The target was nucleoside 2-deoxyribosyltransferase from Micromonospora.

Target sequence: MTTRLTITLCGSLTRAGRDLTRVHRALALAGHLVHAPTPPLPGEPTPTPEQYANLVLRHHAAIRRSDLVIAICPDGEPGDATRSEMAYAQLVGRHTRWAYDIDALLVDIAAGRLDQTEVPA

Starting nanobody, numbered sequentially along the chain: QVKLQESGGGLVQPGGSLRLSCASSVPVSSLIFMGWYRQAPGKQRELVAGIFISNIAGYADSVKGRFTISRDDAKNTVFLQMNSLTTEDTAVYYCNALRFEDDDLKMYWGQGTQVTVSS

This is the structural model for those sequences.
Amino acid sequence: MTTRLTITLCGSLTRAGRDLTRVHRALALAGHLVHAPTPPLPGEPTPTPEQYANLVLRHHAAIRRSDLVIAICPDGEPGDATRSEMAYAQLVGRHTRWAYDIDALLVDIAAGRLDQTEVPA
Amino acid sequence: QVKLQESGGGLVQPGGSLRLSCASSVPVSSLIFMGWYRQAPGKQRELVAGIFISNIAGYADSVKGRFTISRDDAKNTVFLQMNSLTTEDTAVYYCNALRFEDDDLKMYWGQGTQVTVSS
């Protein structure tokens, strides 16, 4: 029985959306509690600055409650949003992992190898 | 465009204090993030401290308890109070800001201010 973690996923919905979904589902099937970016609906207007700030605040709250924050970056070139979210995670003392090889991450999830146990002081 | 102007760097003895300032050309309350990175010679730029739109501050482990970041919305300025400085804190300190604009996040940097801790 693997230890259940609370995990926040970061990544570009436009460039990594499929991989975000793959990882999200794999983590959920492995019994983890997962927060992931909320994709816009088709035709949805661009968020206002206030609406965007609400999304950022919601995501940061999820990071503060997480054991691990994973950035999904299959193209190896994270955008500024992902960099900012990972910087936030580091500043608030959460464990972080950058995932460039998504298939390898999926193998680790299935094998229970995300159970890295050091809790920030 | 966001313009960031740093000030307050200089030479200080170990154990001393410095206060860095970063003035923003836009309201700091409208920024997703504003904070400080540093880069020592031959090293990668590293995150030091930041304050987010929620007004929650965060710190790298190496500076926790010694550095304090604060925000003055009336002056559009972020401050980094650096206490109990050691030679390991010697670096160029860069102000950094993140703003949502034109459907994307844009990152802005100051020109940097030198902090030298030397006996």

All structures and binding effects here were computed rather than measured, and may be mistaken.

The first step was p.Phe52Ile, in the binder's CDR2, where the phenylalanine lay against the target's His60, Tyr88 and Leu91. The variant scored below the starting design, which remained the running best. No reliable binding arrangement emerged. Isoleucine is hydrophobic too, but it probably lacked the broad, flat face needed to cover these helical residues.

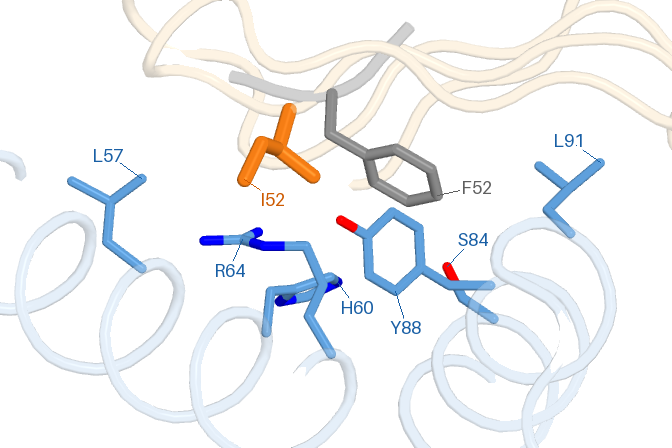
The p.Phe52Ile site with target His60, Tyr88 and Leu91, showing the old side chain in gray, the new one in orange and target residues in blue. Here and below, any dashes link polar atoms that lie close in one sampled model; some don't hold up in repeat predictions, and the text doesn't count them.

Step 2, p.Phe52Lys, exchanged the same ring, with its contacts to target His60, Tyr88 and Leu91, for a flexible, positively charged chain. This was predicted to be damaging, and the binder's placement became uncertain. Loss of the ring was again a plausible cause, perhaps compounded by bringing a positive charge near the target's Arg64.

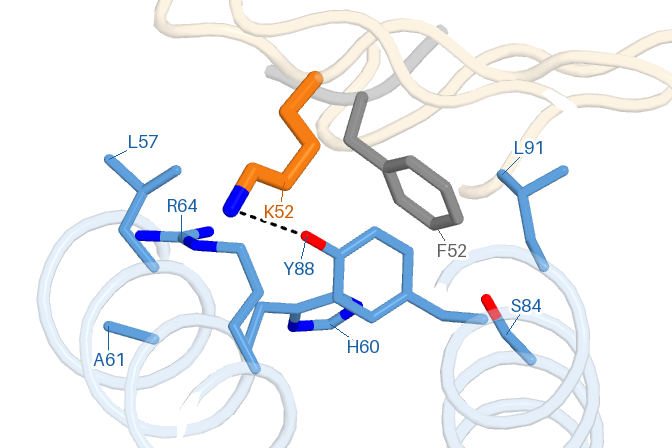
The p.Phe52Lys site with target His60, Arg64, Tyr88 and Leu91.

Next came p.Ile53Glu, at the neighboring CDR2 residue, which rested on the target's Leu57. The variant scored below the running best and could not be docked with confidence. A carboxylate is costly to strip of water, and a leucine would have offered it no polar partner in return.

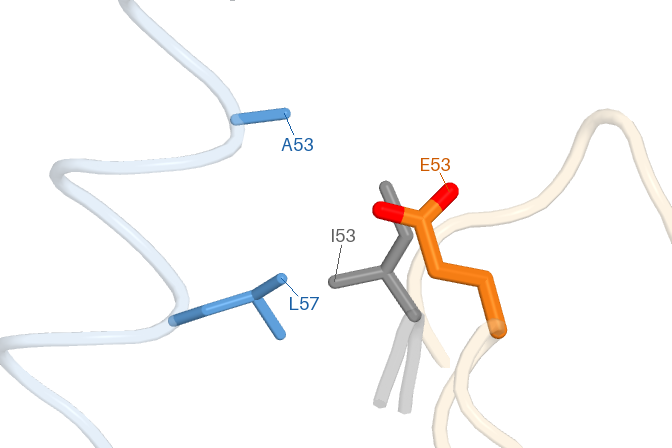
The p.Ile53Glu site beside target Ala53 and Leu57.

Step 4 combined p.Phe52Tyr + p.Ile53Gly + p.Tyr59Leu in CDR2. The binder's Phe52 had covered target His60, Tyr88 and Leu91, its Ile53 had met Leu57, and its Tyr59 had only grazed Leu91. Together the substitutions were predicted to be damaging, and the model settled on no dependable complex. Glycine removed a hydrophobic side chain and may have loosened the loop, but the added hydroxyl at 52 or the ring lost at 59 could also have been responsible.

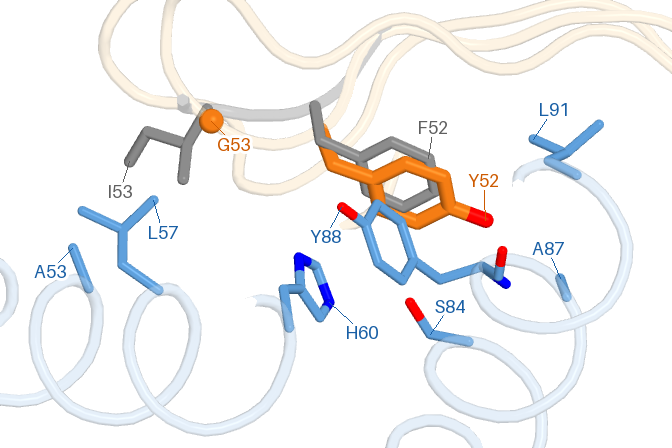
The p.Phe52Tyr and p.Ile53Gly sites with target Leu57, His60 and Tyr88, the variant overlaid on the earlier design's pose.

In step 5, p.Gly58Leu added a side chain where the CDR2 glycine had made only glancing contact with target Leu91. The result scored below the running best, with no trustworthy pose from which to read contacts. A branched, purely nonpolar group may have been a poor match for the shape or chemistry of this spot.

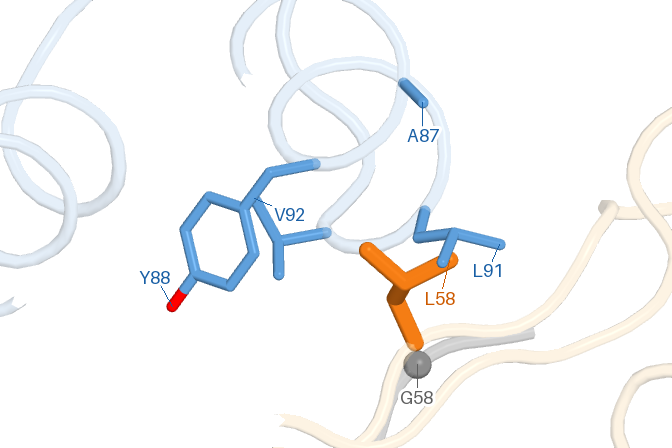
The p.Gly58Leu site with target Tyr88, Leu91 and Val92, the variant overlaid on the earlier design's pose.

Step 6 moved to CDR3 with p.Phe100Leu, replacing a ring that leaned on the target's Tyr52. The substitution was predicted to be damaging, and the binding geometry was left unresolved. Leucine kept the nonpolar character, so the result suggested that the size or flatness of the aromatic ring mattered.

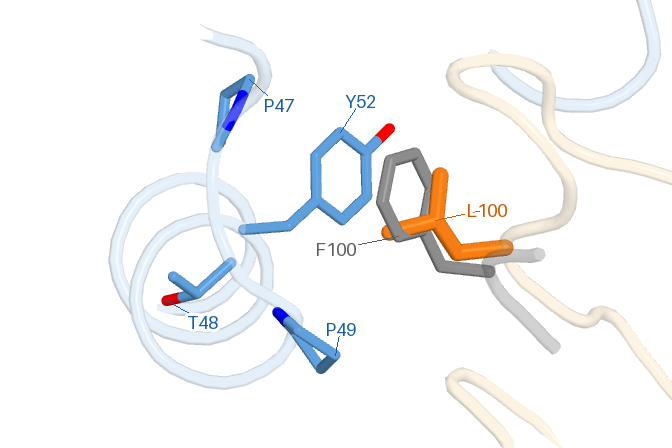
The p.Phe100Leu site with target Pro47, Pro49 and Tyr52.

With p.Phe100Thr, step 7 put a small polar residue in place of the same ring next to target Tyr52. This variant also scored below the running best and yielded no convincing complex. Threonine was probably too short to replace the surface that phenylalanine had buried.

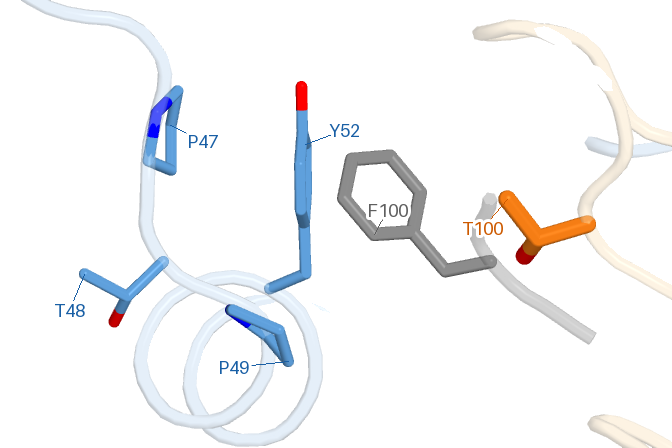
The p.Phe100Thr site with target Pro47, Pro49 and Tyr52.

Step 8 was p.Met107Ser, farther along CDR3, where the methionine pressed against the target's Asp80. It scored above the starting design and became the running best. The serine side chain only brushed Asp80, so the gain did not seem to come from tighter packing. A small polar residue was probably an easier neighbor for a carboxylate than a long, greasy one.

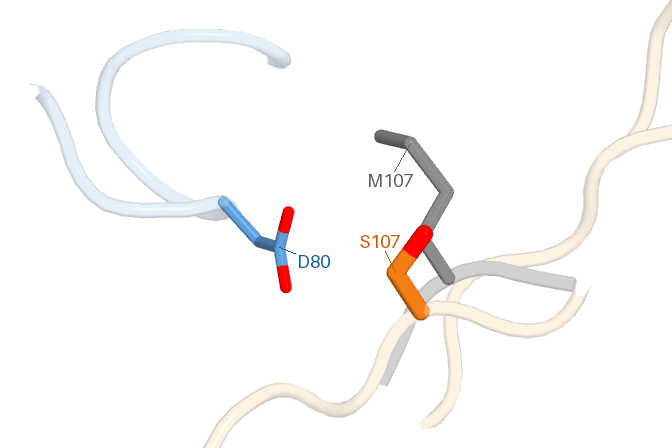
The p.Met107Ser site beside target Asp80.

Step 9 added p.Leu98Asp + p.Phe100Tyr + p.Lys106Arg, all in CDR3. In the running best, the binder's Leu98 contacted target Asp80 and Ser84, Phe100 sat against Pro47, Pro49 and Tyr52, and Lys106 scarcely reached Asp80. The set was predicted to be advantageous, and all three were carried forward. Asp98 formed a hydrogen bond to target Ser84, while Tyr100 kept the ring's contacts and added a hydrogen bond to the backbone of target Pro47. Arg106 remained peripheral, and the binder's framework Leu47 picked up target Gln90. The new hydrogen bonds offered a reasonable explanation, although no single substitution could be credited.

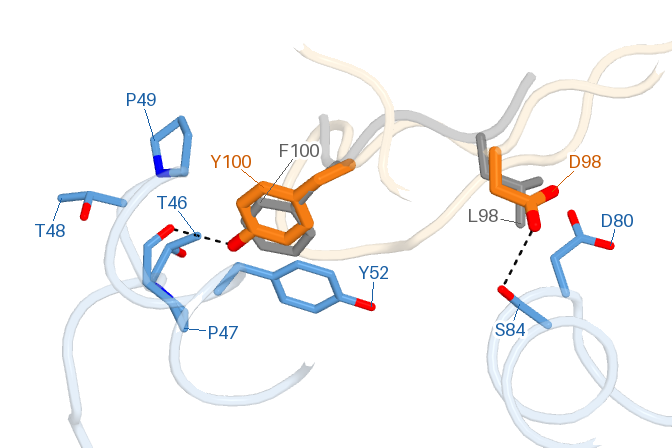
The p.Phe100Tyr and p.Leu98Asp sites with target Pro47, Pro49, Tyr52, Asp80 and Ser84.

Step 10 returned to CDR2 with p.Ile53Ser, at an isoleucine that now touched both Ala53 and Leu57 of the target. The variant scored below the running best. Serine held no lasting contact with the target, and the binder's Tyr100 lost its packing against Pro47. The binder's Phe33 and Leu105 gained contacts with target Leu91 and Ser84, respectively, but these apparently did not make up for the losses. As with glutamate, a polar residue seemed ill suited to this nonpolar patch.

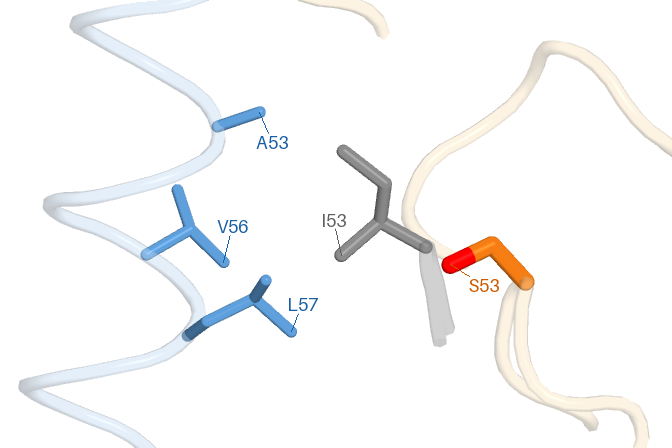
The p.Ile53Ser site with target Ala53, Val56 and Leu57.

In step 11, p.Tyr100Ile replaced the CDR3 tyrosine that lay against target Pro47, Pro49 and Tyr52 and bonded to the Pro47 backbone. It was predicted to be severely damaging. Isoleucine touched target Tyr52 and Ala53 but gave up both prolines and the hydrogen bond. Contacts shifted elsewhere too: the binder's Ile32 traded target Tyr52 for Leu57, and its Phe52 let go of Leu91. The tyrosine had probably helped to seat the whole binder.

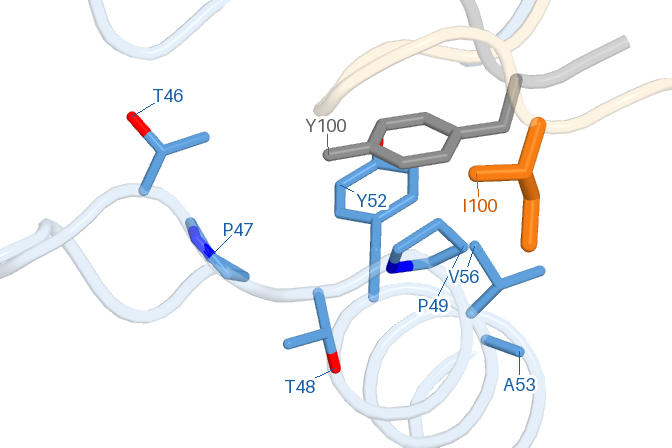
The p.Tyr100Ile site with target Pro47, Pro49, Tyr52 and Ala53.

Step 12 tried p.Phe52Trp + p.Ile53Leu + p.Leu105Asn. The binder's Phe52 had contacted target His60, Tyr88 and Leu91, its Ile53 had touched Ala53 and Leu57, and its CDR3 Leu105 had nestled against Tyr52, Asp80 and Ala81. The combination scored far below the running best, and no credible docking was found. Tryptophan may have been too bulky, leucine the wrong shape, or asparagine too polar, and this variant could not separate those possibilities.

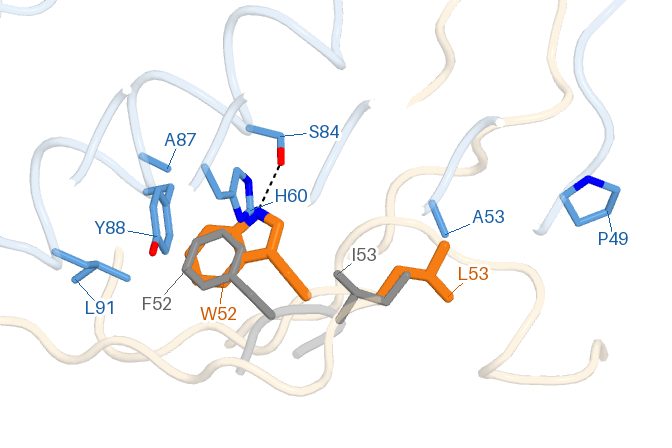
The p.Phe52Trp and p.Ile53Leu sites with target Ala53, His60, Tyr88 and Leu91.

Step 13 made p.Asp98Leu + p.Leu105Val + p.Arg106Gly in CDR3. Beforehand, Asp98 bonded to target Ser84, Leu105 contacted target Tyr52, Asp80 and Ala81, and Arg106 was barely within reach of Asp80. The trio was predicted to be damaging. Leu98 still touched Ser84 but could not hydrogen-bond through its side chain, Val105 kept leucine's partners, and Gly106 stayed marginal. Among other shifts, a backbone hydrogen bond from the binder's Ser107 to target Asp80 disappeared. The lost polar links, perhaps with a floppier loop from glycine, may have explained the decline.

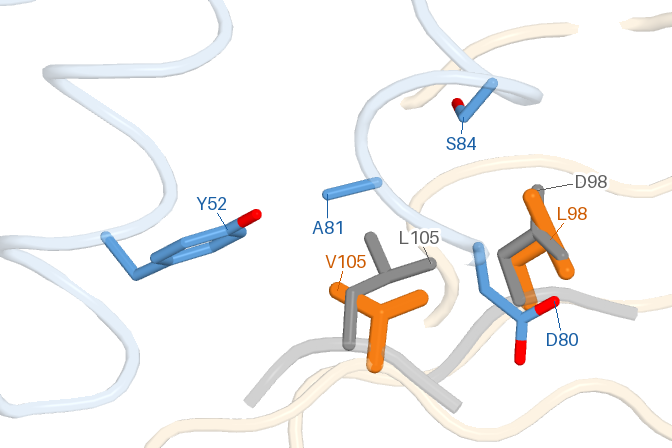
The p.Leu105Val and p.Asp98Leu sites with target Tyr52, Asp80, Ala81 and Ser84.

Step 14, p.Tyr100Leu, again replaced the ring that met target Pro47, Pro49 and Tyr52, along with the hydroxyl that reached the Pro47 backbone. The variant scored far below the running best, and its position on the target was uncertain. Leucine had now fallen short of both phenylalanine and tyrosine here. Aromatic faces stack well against proline rings, which may be why an aliphatic side chain was a poor stand-in.

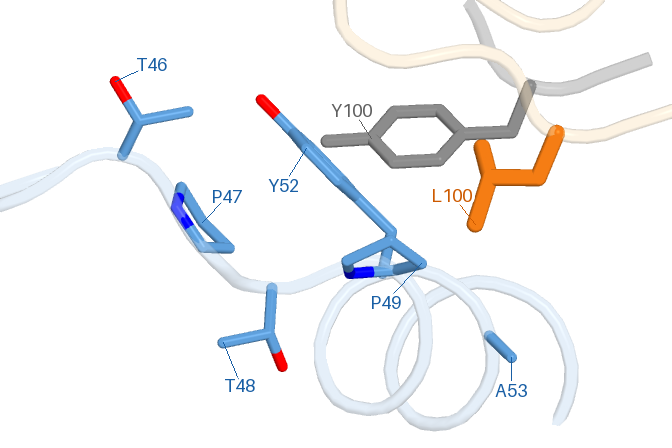
The p.Tyr100Leu site with target Pro47, Thr48, Pro49 and Tyr52.

Step 15 turned to CDR1 with p.Ile32Phe, where the isoleucine sat against the target's Tyr52 and Val56. The prediction was that this would be highly damaging, and no well-defined complex was obtained. The larger, rigid ring may have crowded the target helix at a place where a compact branched side chain had fitted.

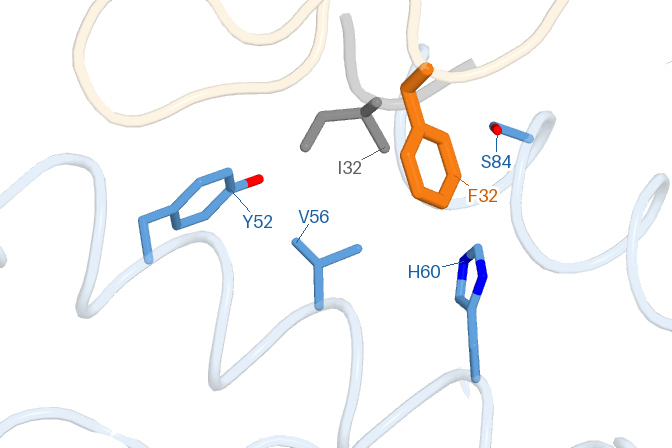
The p.Ile32Phe site with target Tyr52, Val56 and His60.

Step 16 brought together p.Gly50Asn + p.Tyr100Arg + p.Arg106Ile. The binder's Gly50, in CDR2, had only skimmed target Leu91, and its Arg106 had done the same with Asp80. Tyr100 had supplied the contacts with target Pro47, Pro49 and Tyr52 and the bond to the Pro47 backbone. The variant scored far below the running best and lacked a reliable pose. Given the earlier results at position 100, losing the ring was the likeliest cause, though the other two substitutions may have contributed.

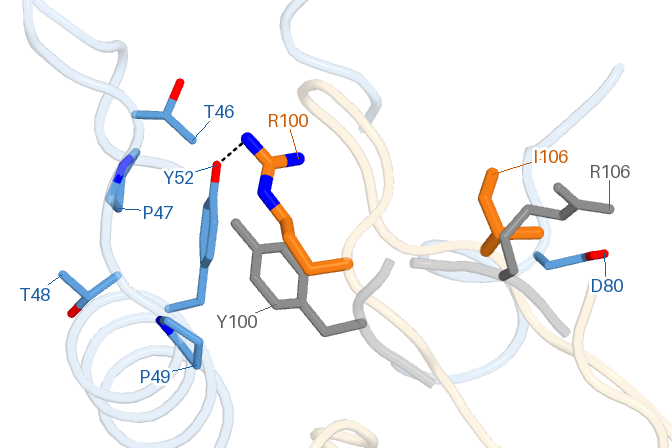
The p.Tyr100Arg and p.Arg106Ile sites with target Pro47, Pro49, Tyr52 and Asp80.

Step 17 was p.Gly58Asp, at the CDR2 glycine that lay just within reach of target Leu91. It was predicted to be strongly advantageous and became the running best. Asp58 formed a salt bridge with target Arg64, hydrogen-bonded to Tyr88, and packed against Tyr88 and Val92. The surrounding contacts adjusted: the binder's Phe52 and Ser54 took over target Leu57 from Ile53, Phe52 left Leu91, and framework Tyr37 met target Ala87. The carboxylate probably succeeded by pairing with charged and polar target groups, which leucine in step 5 could not have done.

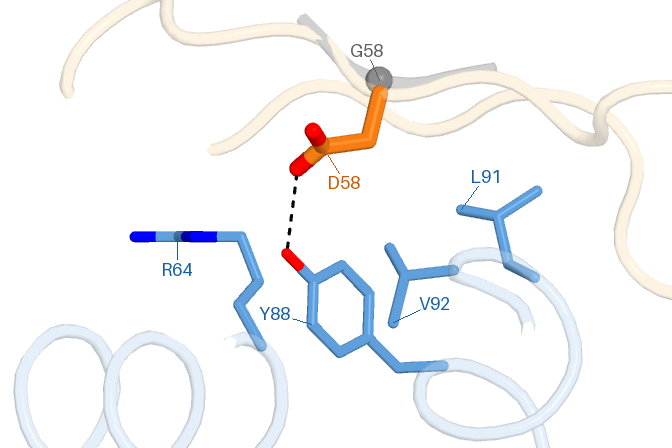
The p.Gly58Asp site with target Arg64, Tyr88, Leu91 and Val92, the old binder overlaid on the new pose.

That variant was the best overall. It carried p.Gly58Asp + p.Leu98Asp + p.Phe100Tyr + p.Lys106Arg + p.Met107Ser, scored far above the starting design, and had a confidently modelled interface.

Final nanobody: QVKLQESGGGLVQPGGSLRLSCASSVPVSSLIFMGWYRQAPGKQRELVAGIFISNIADYADSVKGRFTISRDDAKNTVFLQMNSLTTEDTAVYYCNADRYEDDDLRSYWGQGTQVTVSS

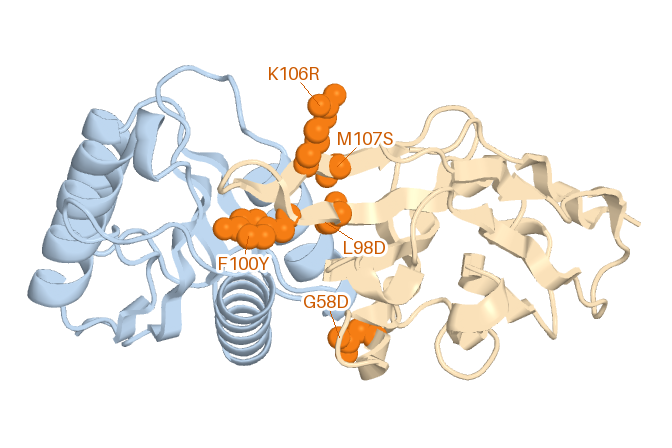
The whole final complex, with the target in pale blue, the binder in pale orange and the side chains that differ from the start as orange spheres.

Against this largely helical surface, the predictions favored two aromatic anchors on the binder. One was phenylalanine at 52, against target Leu57, His60 and Tyr88. The other was a ring at 100, against target Pro47, Pro49 and Tyr52, where tyrosine could also bond to the backbone. Around them, the preferred designs kept isoleucine at binder positions 32 and 53, and leucine at 105 against target Tyr52, Asp80 and Ala81. Framework Tyr37 and Leu47 covered target Ala87, with Leu47 also reaching Leu91.

The predicted gains came with polar side chains facing polar partners. The clearest was aspartate at binder position 58, opposite target Arg64 and Tyr88. Serine at 107 also helped, and in the final model it bonded to target Ser84 and, through its backbone, to Asp80. Aspartate at 98 engaged Ser84 as well, though it was never tested alone. The predictions argued against giving up the ring at binder position 52 or 100, placing a polar residue at 53, enlarging 32 to phenylalanine, or putting leucine at 58.